Student: What are we starting from?

Tutor: A nanobody against a bacterial MarR family transcriptional regulator, both numbered sequentially along the chain. All structures and outcomes here are predicted, not measured.

Student: Here is the target: MNSSMALSALFLDIFRANALLVAAGDQLVAPLGLTSARWQVLGTVAMAPAPQPVAHIARDMGLARQSVQRLVNELVEAGLVELRENPHHRRSKLVCLTDQGRQAVASIHKLQRPWVDGLATGLDSEKIAIAAEVLQTLRQRLAQSTDESSD

And the starting binder: QVQLVESGGGLVQAGGSLRLSCAVSGRIVGRVGSGWFRQAPGKEREFVATISSFSGSTLYADSVKGRFTISRDTAKNMVFLQMNSLKIEDTALYYCAVIVMSFFYSTPDEDGNTYWGQGTQVTVSS

This is the structural model for those sequences.
Amino acid sequence: MNSSMALSALFLDIFRANALLVAAGDQLVAPLGLTSARWQVLGTVAMAPAPQPVAHIARDMGLARQSVQRLVNELVEAGLVELRENPHHRRSKLVCLTDQGRQAVASIHKLQRPWVDGLATGLDSEKIAIAAEVLQTLRQRLAQSTDESSD
Amino acid sequence: QVQLVESGGGLVQAGGSLRLSCAVSGRIVGRVGSGWFRQAPGKEREFVATISSFSGSTLYADSVKGRFTISRDTAKNMVFLQMNSLKIEDTALYYCAVIVMSFFYSTPDEDGNTYWGQGTQVTVSS
């Protein structure tokens, strides 16, 4: 099997693995009143070194602005994030993690650690690193062609 | 095994420009972004700029917005910081950083896995 055929088969496995990870994530965070989608937005906000507007979060996640806006609104209603005035742009508010949001992220991490450890049992760390390299190369090629086309 | 090598620092007059480069080598699993931080004498290290590994989206500290530009060359695994209209307060040791995710999402309770370079000195004189 040549590299193109192997890569094509891998794409199908990526799609199937993604569906299973989303479903597992939904189950994992359900006791916290969250879904995988809300968790991913919350995590993106938590990792940022400074608050960002919805448009920036959506671009970083590769999602439609309207979809991220809806998820952010749900997180605001849950008290996990808040919107602050953007001193540089009055029409775009900044999405900020609340103290309750920080505690939710910590709770998610405690739930996810044993789950990931269980999945990793018997997996070779070098094979994981090789798979990550392939996925990183794919992401770069897909994103780079978009970036260079815009320029 | 992971190495980050900064270059491009030096002495420059206020109002001048410098371009910092960071060459990244070695295998990095879970890379989510790259960036620049700086530390002036007697101060804590502060955020300057980041660029997302996923989207290429950029984020800047308020103090440098409009003057500094972060960019990348993904094929060469390099990160750059173009610094224009330099001010005396920009004087600092500038560090390249690569930010990784150790689990699904990092928490405030754990250090994020961040690889740091050795730093390159930028000195702005009047």

How does it sit?

Tutor: In CDR1, Arg27 forms salt bridges with target Glu126 and Glu133. In CDR2, Ser52 and Ser57 hydrogen-bond to target Asp60 and Arg59. In CDR3, Phe103, Phe104 and Tyr105 rest against helices bearing target Trp39, Met47 and Gln112.

Student: Does mutating the binder's Arg27 to Ile, Val29 to Phe and Tyr105 to Leu leave affinity intact?

Tutor: No, predicted affinity drops. The mutant cannot be placed reliably, so its contacts are unknown. Ile27 cannot form salt bridges, and Leu105 is smaller than the ring that covered target Trp39, Gln40, Gly43 and Met47; either might matter.

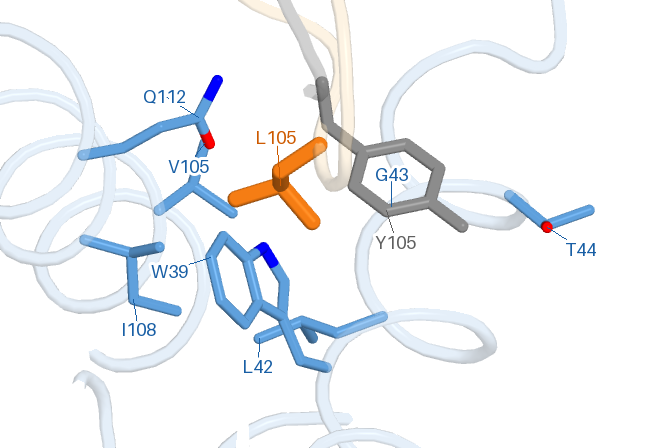
Tyr105 to Leu near target Trp39 and Gly43, with the old side chain gray, the new one orange and target residues blue. These views use one predicted model apiece and draw its polar contacts as dashes; the description keeps to bonds found in a majority of the models.

Student: Val29 to Ile, Thr50 to Trp and Phe103 to Leu would impair recognition. True?

Tutor: Not true; predicted recognition improves. In CDR2, Trp50 lies against target Pro49, which threonine only grazed, and aromatic rings suit proline's flat surface. Leu103 trades target Arg113 and Val116 for Gln112, while Ile29 keeps Ala129. All three mutations enter the working design, our best so far.

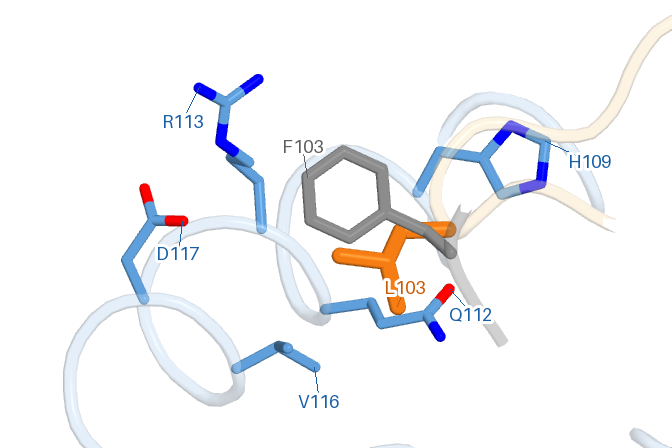
Phe103 to Leu near target Gln112, Arg113 and Val116.

Student: Rate Arg27 to Lys, Leu59 to Phe and Leu103 to Ile: helps, hurts, or neutral?

Tutor: Hurts, in the prediction. Lys27 pairs with target Glu133 but loses Glu126, perhaps because arginine's broader tip spans two acids better. CDR2's Phe59 leaves target Ala50 and Gln52 for His56, and Ile103 shifts from target Gln112 to Gly43.

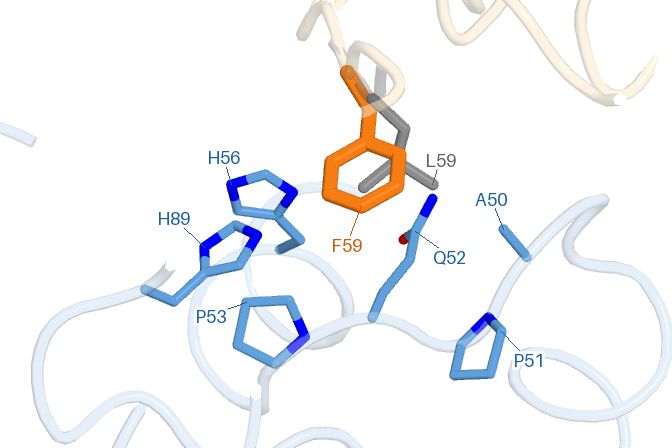
Leu59 to Phe near target Ala50, Gln52 and His56.

Student: Does affinity survive Trp50 to Gln, Leu59 to Gly and Ile99 to His?

Tutor: No, modelled affinity falls sharply. Gln50 still meets target Pro49, but CDR3's His99 loses it, and Gly59 hardly reaches target Ala50. The hydrophobic cover over that loop probably becomes too thin.

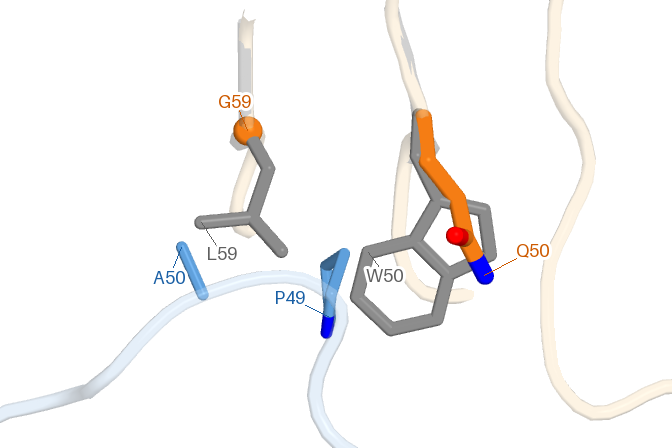
Leu59 to Gly and Trp50 to Gln near target Pro49 and Ala50, with the old binder laid onto the new pose.

Student: Suppose I say Gly33 to Leu, Leu103 to Asp and Phe104 to Trp impair recognition.

Tutor: The prediction agrees, strongly, and offers no trustworthy pose. Asp103 puts a charge where leucine lay against target Gln112, and Leu33 adds bulk at a position without steady target contact. Either could be costly.

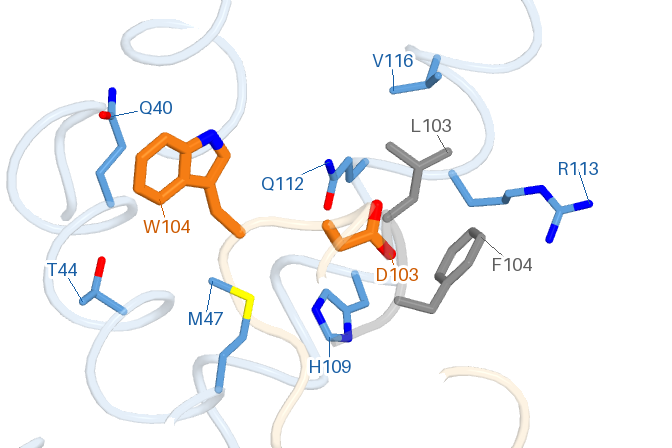
Phe104 to Trp and Leu103 to Asp near target His109 and Gln112, with the mutant laid onto the earlier pose.

Student: How would you rate Phe54 to Trp, Phe104 to Trp and Tyr105 to Phe?

Tutor: About neutral, as computed, so the working design stays. CDR2's Trp54 swaps target Arg139 for Met47. Trp104 reaches target Trp39 and Gln40, while Phe105 trades Met47 and a backbone hydrogen bond with His109 for Trp39, Gly43 and Ile108. The gains and losses may cancel.

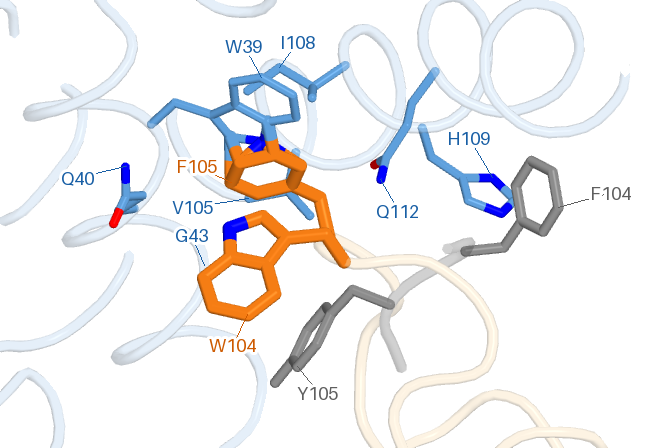
Tyr105 to Phe and Phe104 to Trp near target Trp39, Gln40 and Gly43.

Student: Is affinity intact after Trp50 to Thr, Phe54 to Ser and Tyr105 to Phe?

Tutor: No, predicted affinity drops steeply. Thr50 only brushes target Pro49, Ser54 loses Asp60, and the binder's Ser55 and Ser57 lose their hydrogen bonds. Phe105 keeps target Met47 and also appeared in the neutral mutant, so the lost CDR2 rings are likelier causes.

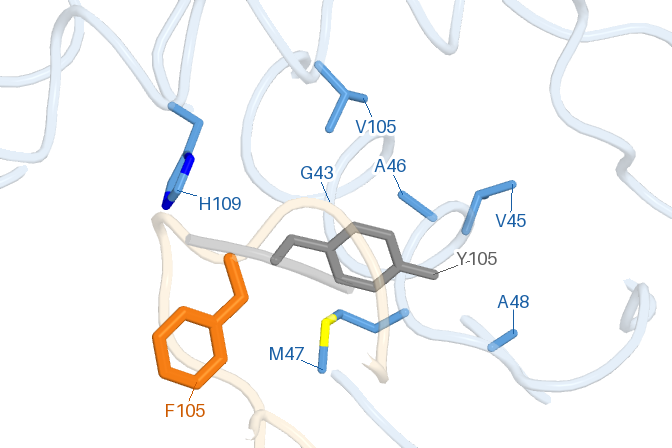
Tyr105 to Phe near target Gly43, Met47 and His109.

Student: True or false: Phe104 to His and Pro108 to Trp impair recognition.

Tutor: False; modelled recognition improves. His104 rests on target His109 and hydrogen-bonds to Arg113. CDR3's Trp108 covers target Met47, Ala48 and Pro49, a nonpolar patch that proline scarcely reached, and makes a backbone hydrogen bond with Ala46. Both mutations are carried forward.

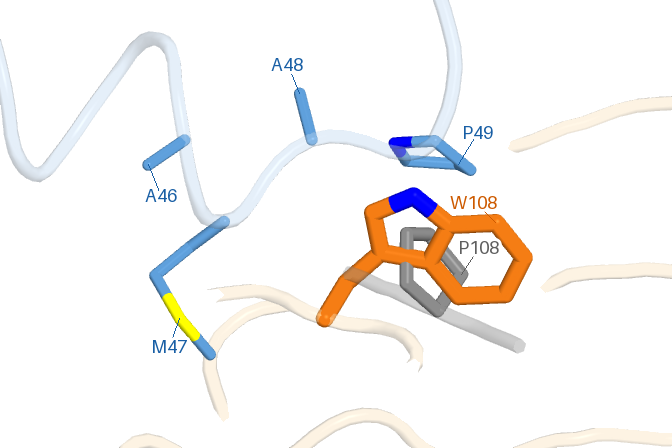
Pro108 to Trp near target Ala46, Met47, Ala48 and Pro49.

Student: Do Leu59 to Arg, Ile99 to Arg and Thr107 to Val help, hurt, or neither?

Tutor: They are predicted to hurt. The binder's Arg59 hydrogen-bonds to target Pro51 and Gln52, and Arg99 to the backbone of target Met47 and Ala48. Those bonds may not repay shedding water from two charges and losing packing on target Ala50 and Pro49. Val107 has no lasting contact.

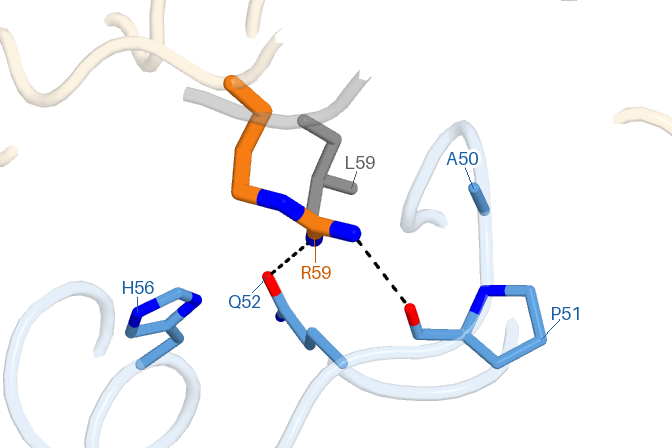
Leu59 to Arg near target Ala50, Pro51 and Gln52.

Student: Do Ser52 to Arg and Val100 to Phe preserve affinity?

Tutor: No, computed affinity declines. Arg52 gains a salt bridge with target Asp60, but the binder's Ser55 and Ser57 lose their hydrogen bonds, suggesting that the long side chain disturbs its neighbours. Phe100, like valine, only skims target Met47.

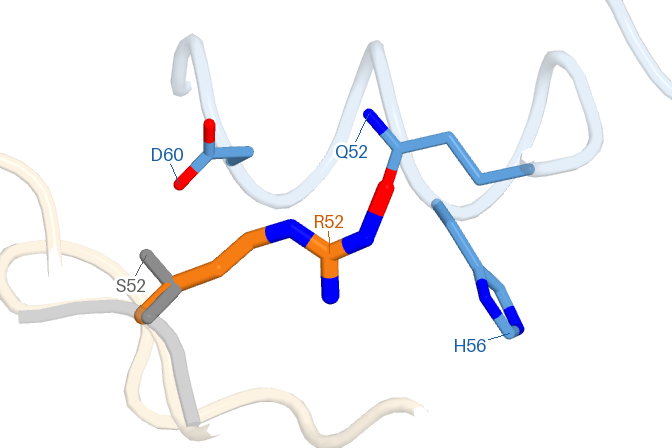
Ser52 to Arg near target Gln52, His56 and Asp60.

Student: Arg27 to Gln, Thr58 to Gly and Ile99 to Leu would impair recognition. True?

Tutor: True, as predicted. Uncharged Gln27 forfeits the salt bridges with target Glu126 and Glu133, a plausible cause. Leu99 also moves from target Pro49 to Met47, and Gly58 gives up a faint contact with His56.

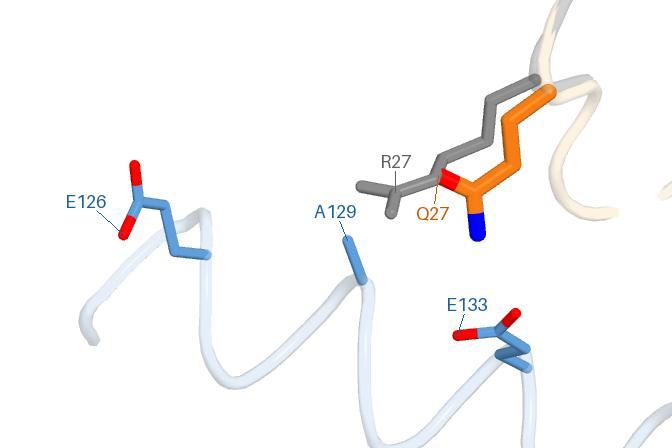
Arg27 to Gln near target Glu126, Ala129 and Glu133.

Student: What is your rating for Arg31 to Val, Met101 to Pro and His104 to Phe?

Tutor: They help, by prediction, and all join the working design. Phe104 exchanges target His109 and Arg113 for Trp39, Gln112 and Trp115, largely aromatic company, with a backbone hydrogen bond to Gln112. Pro101 settles on target Met47, which methionine hardly met. It may also shape CDR3, since Phe104 made little contact in the preceding working designs. Position 31 has no steady contact either way.

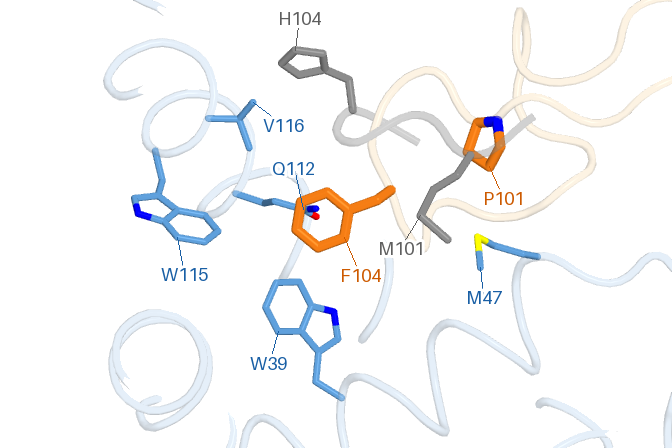
His104 to Phe and Met101 to Pro near target Trp39, Met47 and Trp115, with the old binder laid onto the new pose.

Student: Does affinity hold with Ile99 to Asp, Pro101 to Trp and Asp109 to Gly?

Tutor: No, a large drop is expected. Charged Asp99 leaves target Pro49, and Gly109 loses a marginal contact with Arg102. Trp101 still meets target Met47, but Phe104 loses Trp115 and its hydrogen bond, suggesting that CDR3 shifts.

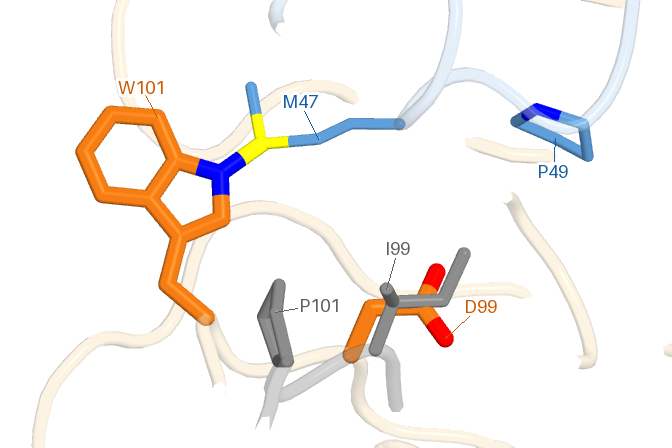
Ile99 to Asp and Pro101 to Trp near target Met47 and Pro49.

Student: Is it true that Thr58 to Ser, Leu59 to Gln and Pro101 to Asn impair recognition?

Tutor: Yes, modelled recognition weakens. Gln59 keeps target Gln52 but loses Ala50, and Asn101 scarcely reaches Met47. Polar amides probably suit these nonpolar partners less well. Ser58 brushes target His56 as threonine did.

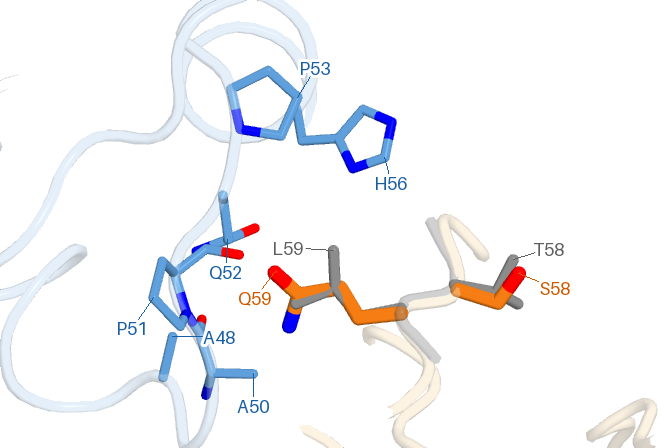
Leu59 to Gln and Thr58 to Ser near target Ala50, Gln52 and His56.

Student: Rate Tyr105 to Arg and Thr107 to Leu.

Tutor: They hurt badly in the prediction. Tyr105 has settled back onto target Trp39, Gln40, Gly43 and Met47, and Arg105 loses them all. Leu107 finds target Arg113, but Leu103 and Phe104 shed contacts. Replacing the ring with a charge may unseat the loop.

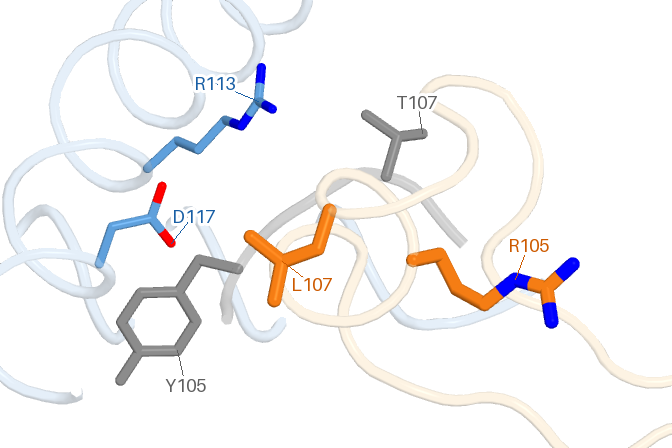
Tyr105 to Arg and Thr107 to Leu near target Arg113 and Asp117, with the old binder laid onto the new pose.

Student: Do Leu59 to Tyr, Tyr105 to Trp and Ser106 to Val leave affinity intact?

Tutor: No, predicted affinity is much lower. Tyr59 trades target Ala50 for His56, Trp105 keeps tyrosine's partners, and Val106 touches the target as lightly as serine did. The contacts don't explain so large a loss.

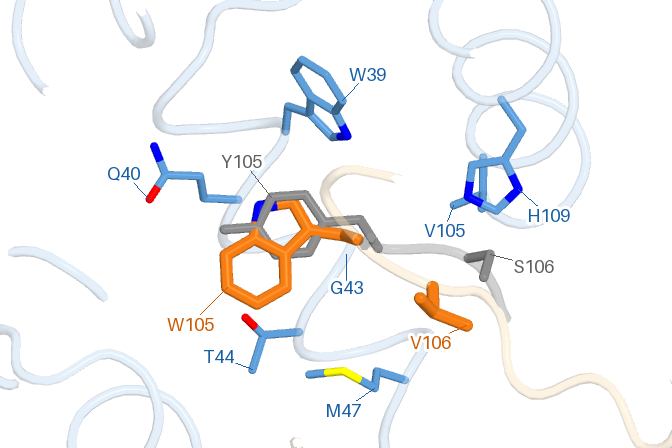
Tyr105 to Trp and Ser106 to Val near target Trp39, Gly43 and Met47.

Student: Ser55 to Lys, Ile99 to Asn and Ser106 to Gln would impair recognition. True?

Tutor: True, as computed. Gln106 gains a hydrogen bond to target His109, but Lys55 loses serine's bond to Asp60. Asn99 and framework Phe37 both leave target Pro49, and these losses seem to outweigh the gain.

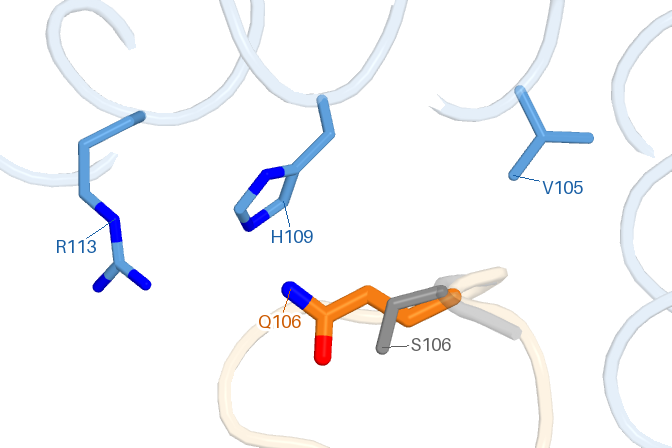
Ser106 to Gln near target Val105, His109 and Arg113.

Student: Which design comes out best overall?

Tutor: The working design with Ile29, Val31, Trp50, Pro101, Leu103 and Trp108, and phenylalanine restored at 104. It is predicted to bind far better than the start, with a confidently modelled interface.

Its sequence is: QVQLVESGGGLVQAGGSLRLSCAVSGRIIGVVGSGWFRQAPGKEREFVAWISSFSGSTLYADSVKGRFTISRDTAKNMVFLQMNSLKIEDTALYYCAVIVPSLFYSTWDEDGNTYWGQGTQVTVSS

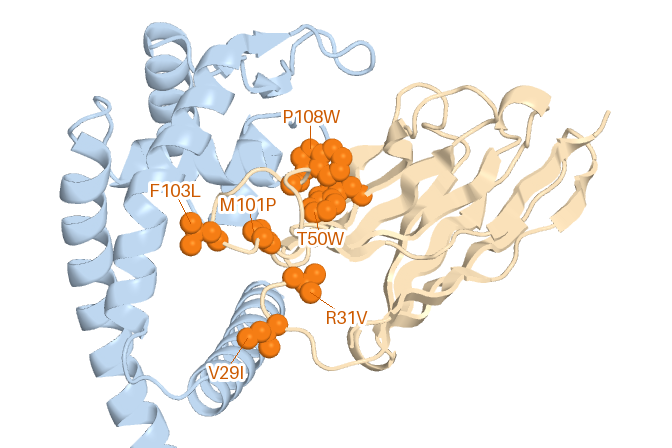
The whole final complex, target pale blue and binder pale orange, with side chains that differ from the start as orange spheres.

Student: So what does this target want from a binder?

Tutor: Mutations came in groups, so individual roles are inferred. The predictions favor hydrophobic cover over target Met47 through Ala50, from the binder's Trp50, Leu59, Ile99, Pro101 and Trp108. Along the helices bearing target Trp39 and Gln112, they favor leucine at 103 and rings at 104 and 105. They also favor Arg27 facing target Glu126 and Glu133, and small serines at 52, 55 and 57, with a ring at 54, beside target Arg59 and Asp60.

They disfavor charged or polar replacements at binder positions 59, 99 and 103, a charge at 105, and long side chains crowding the serines, even when these bring a new hydrogen bond or salt bridge.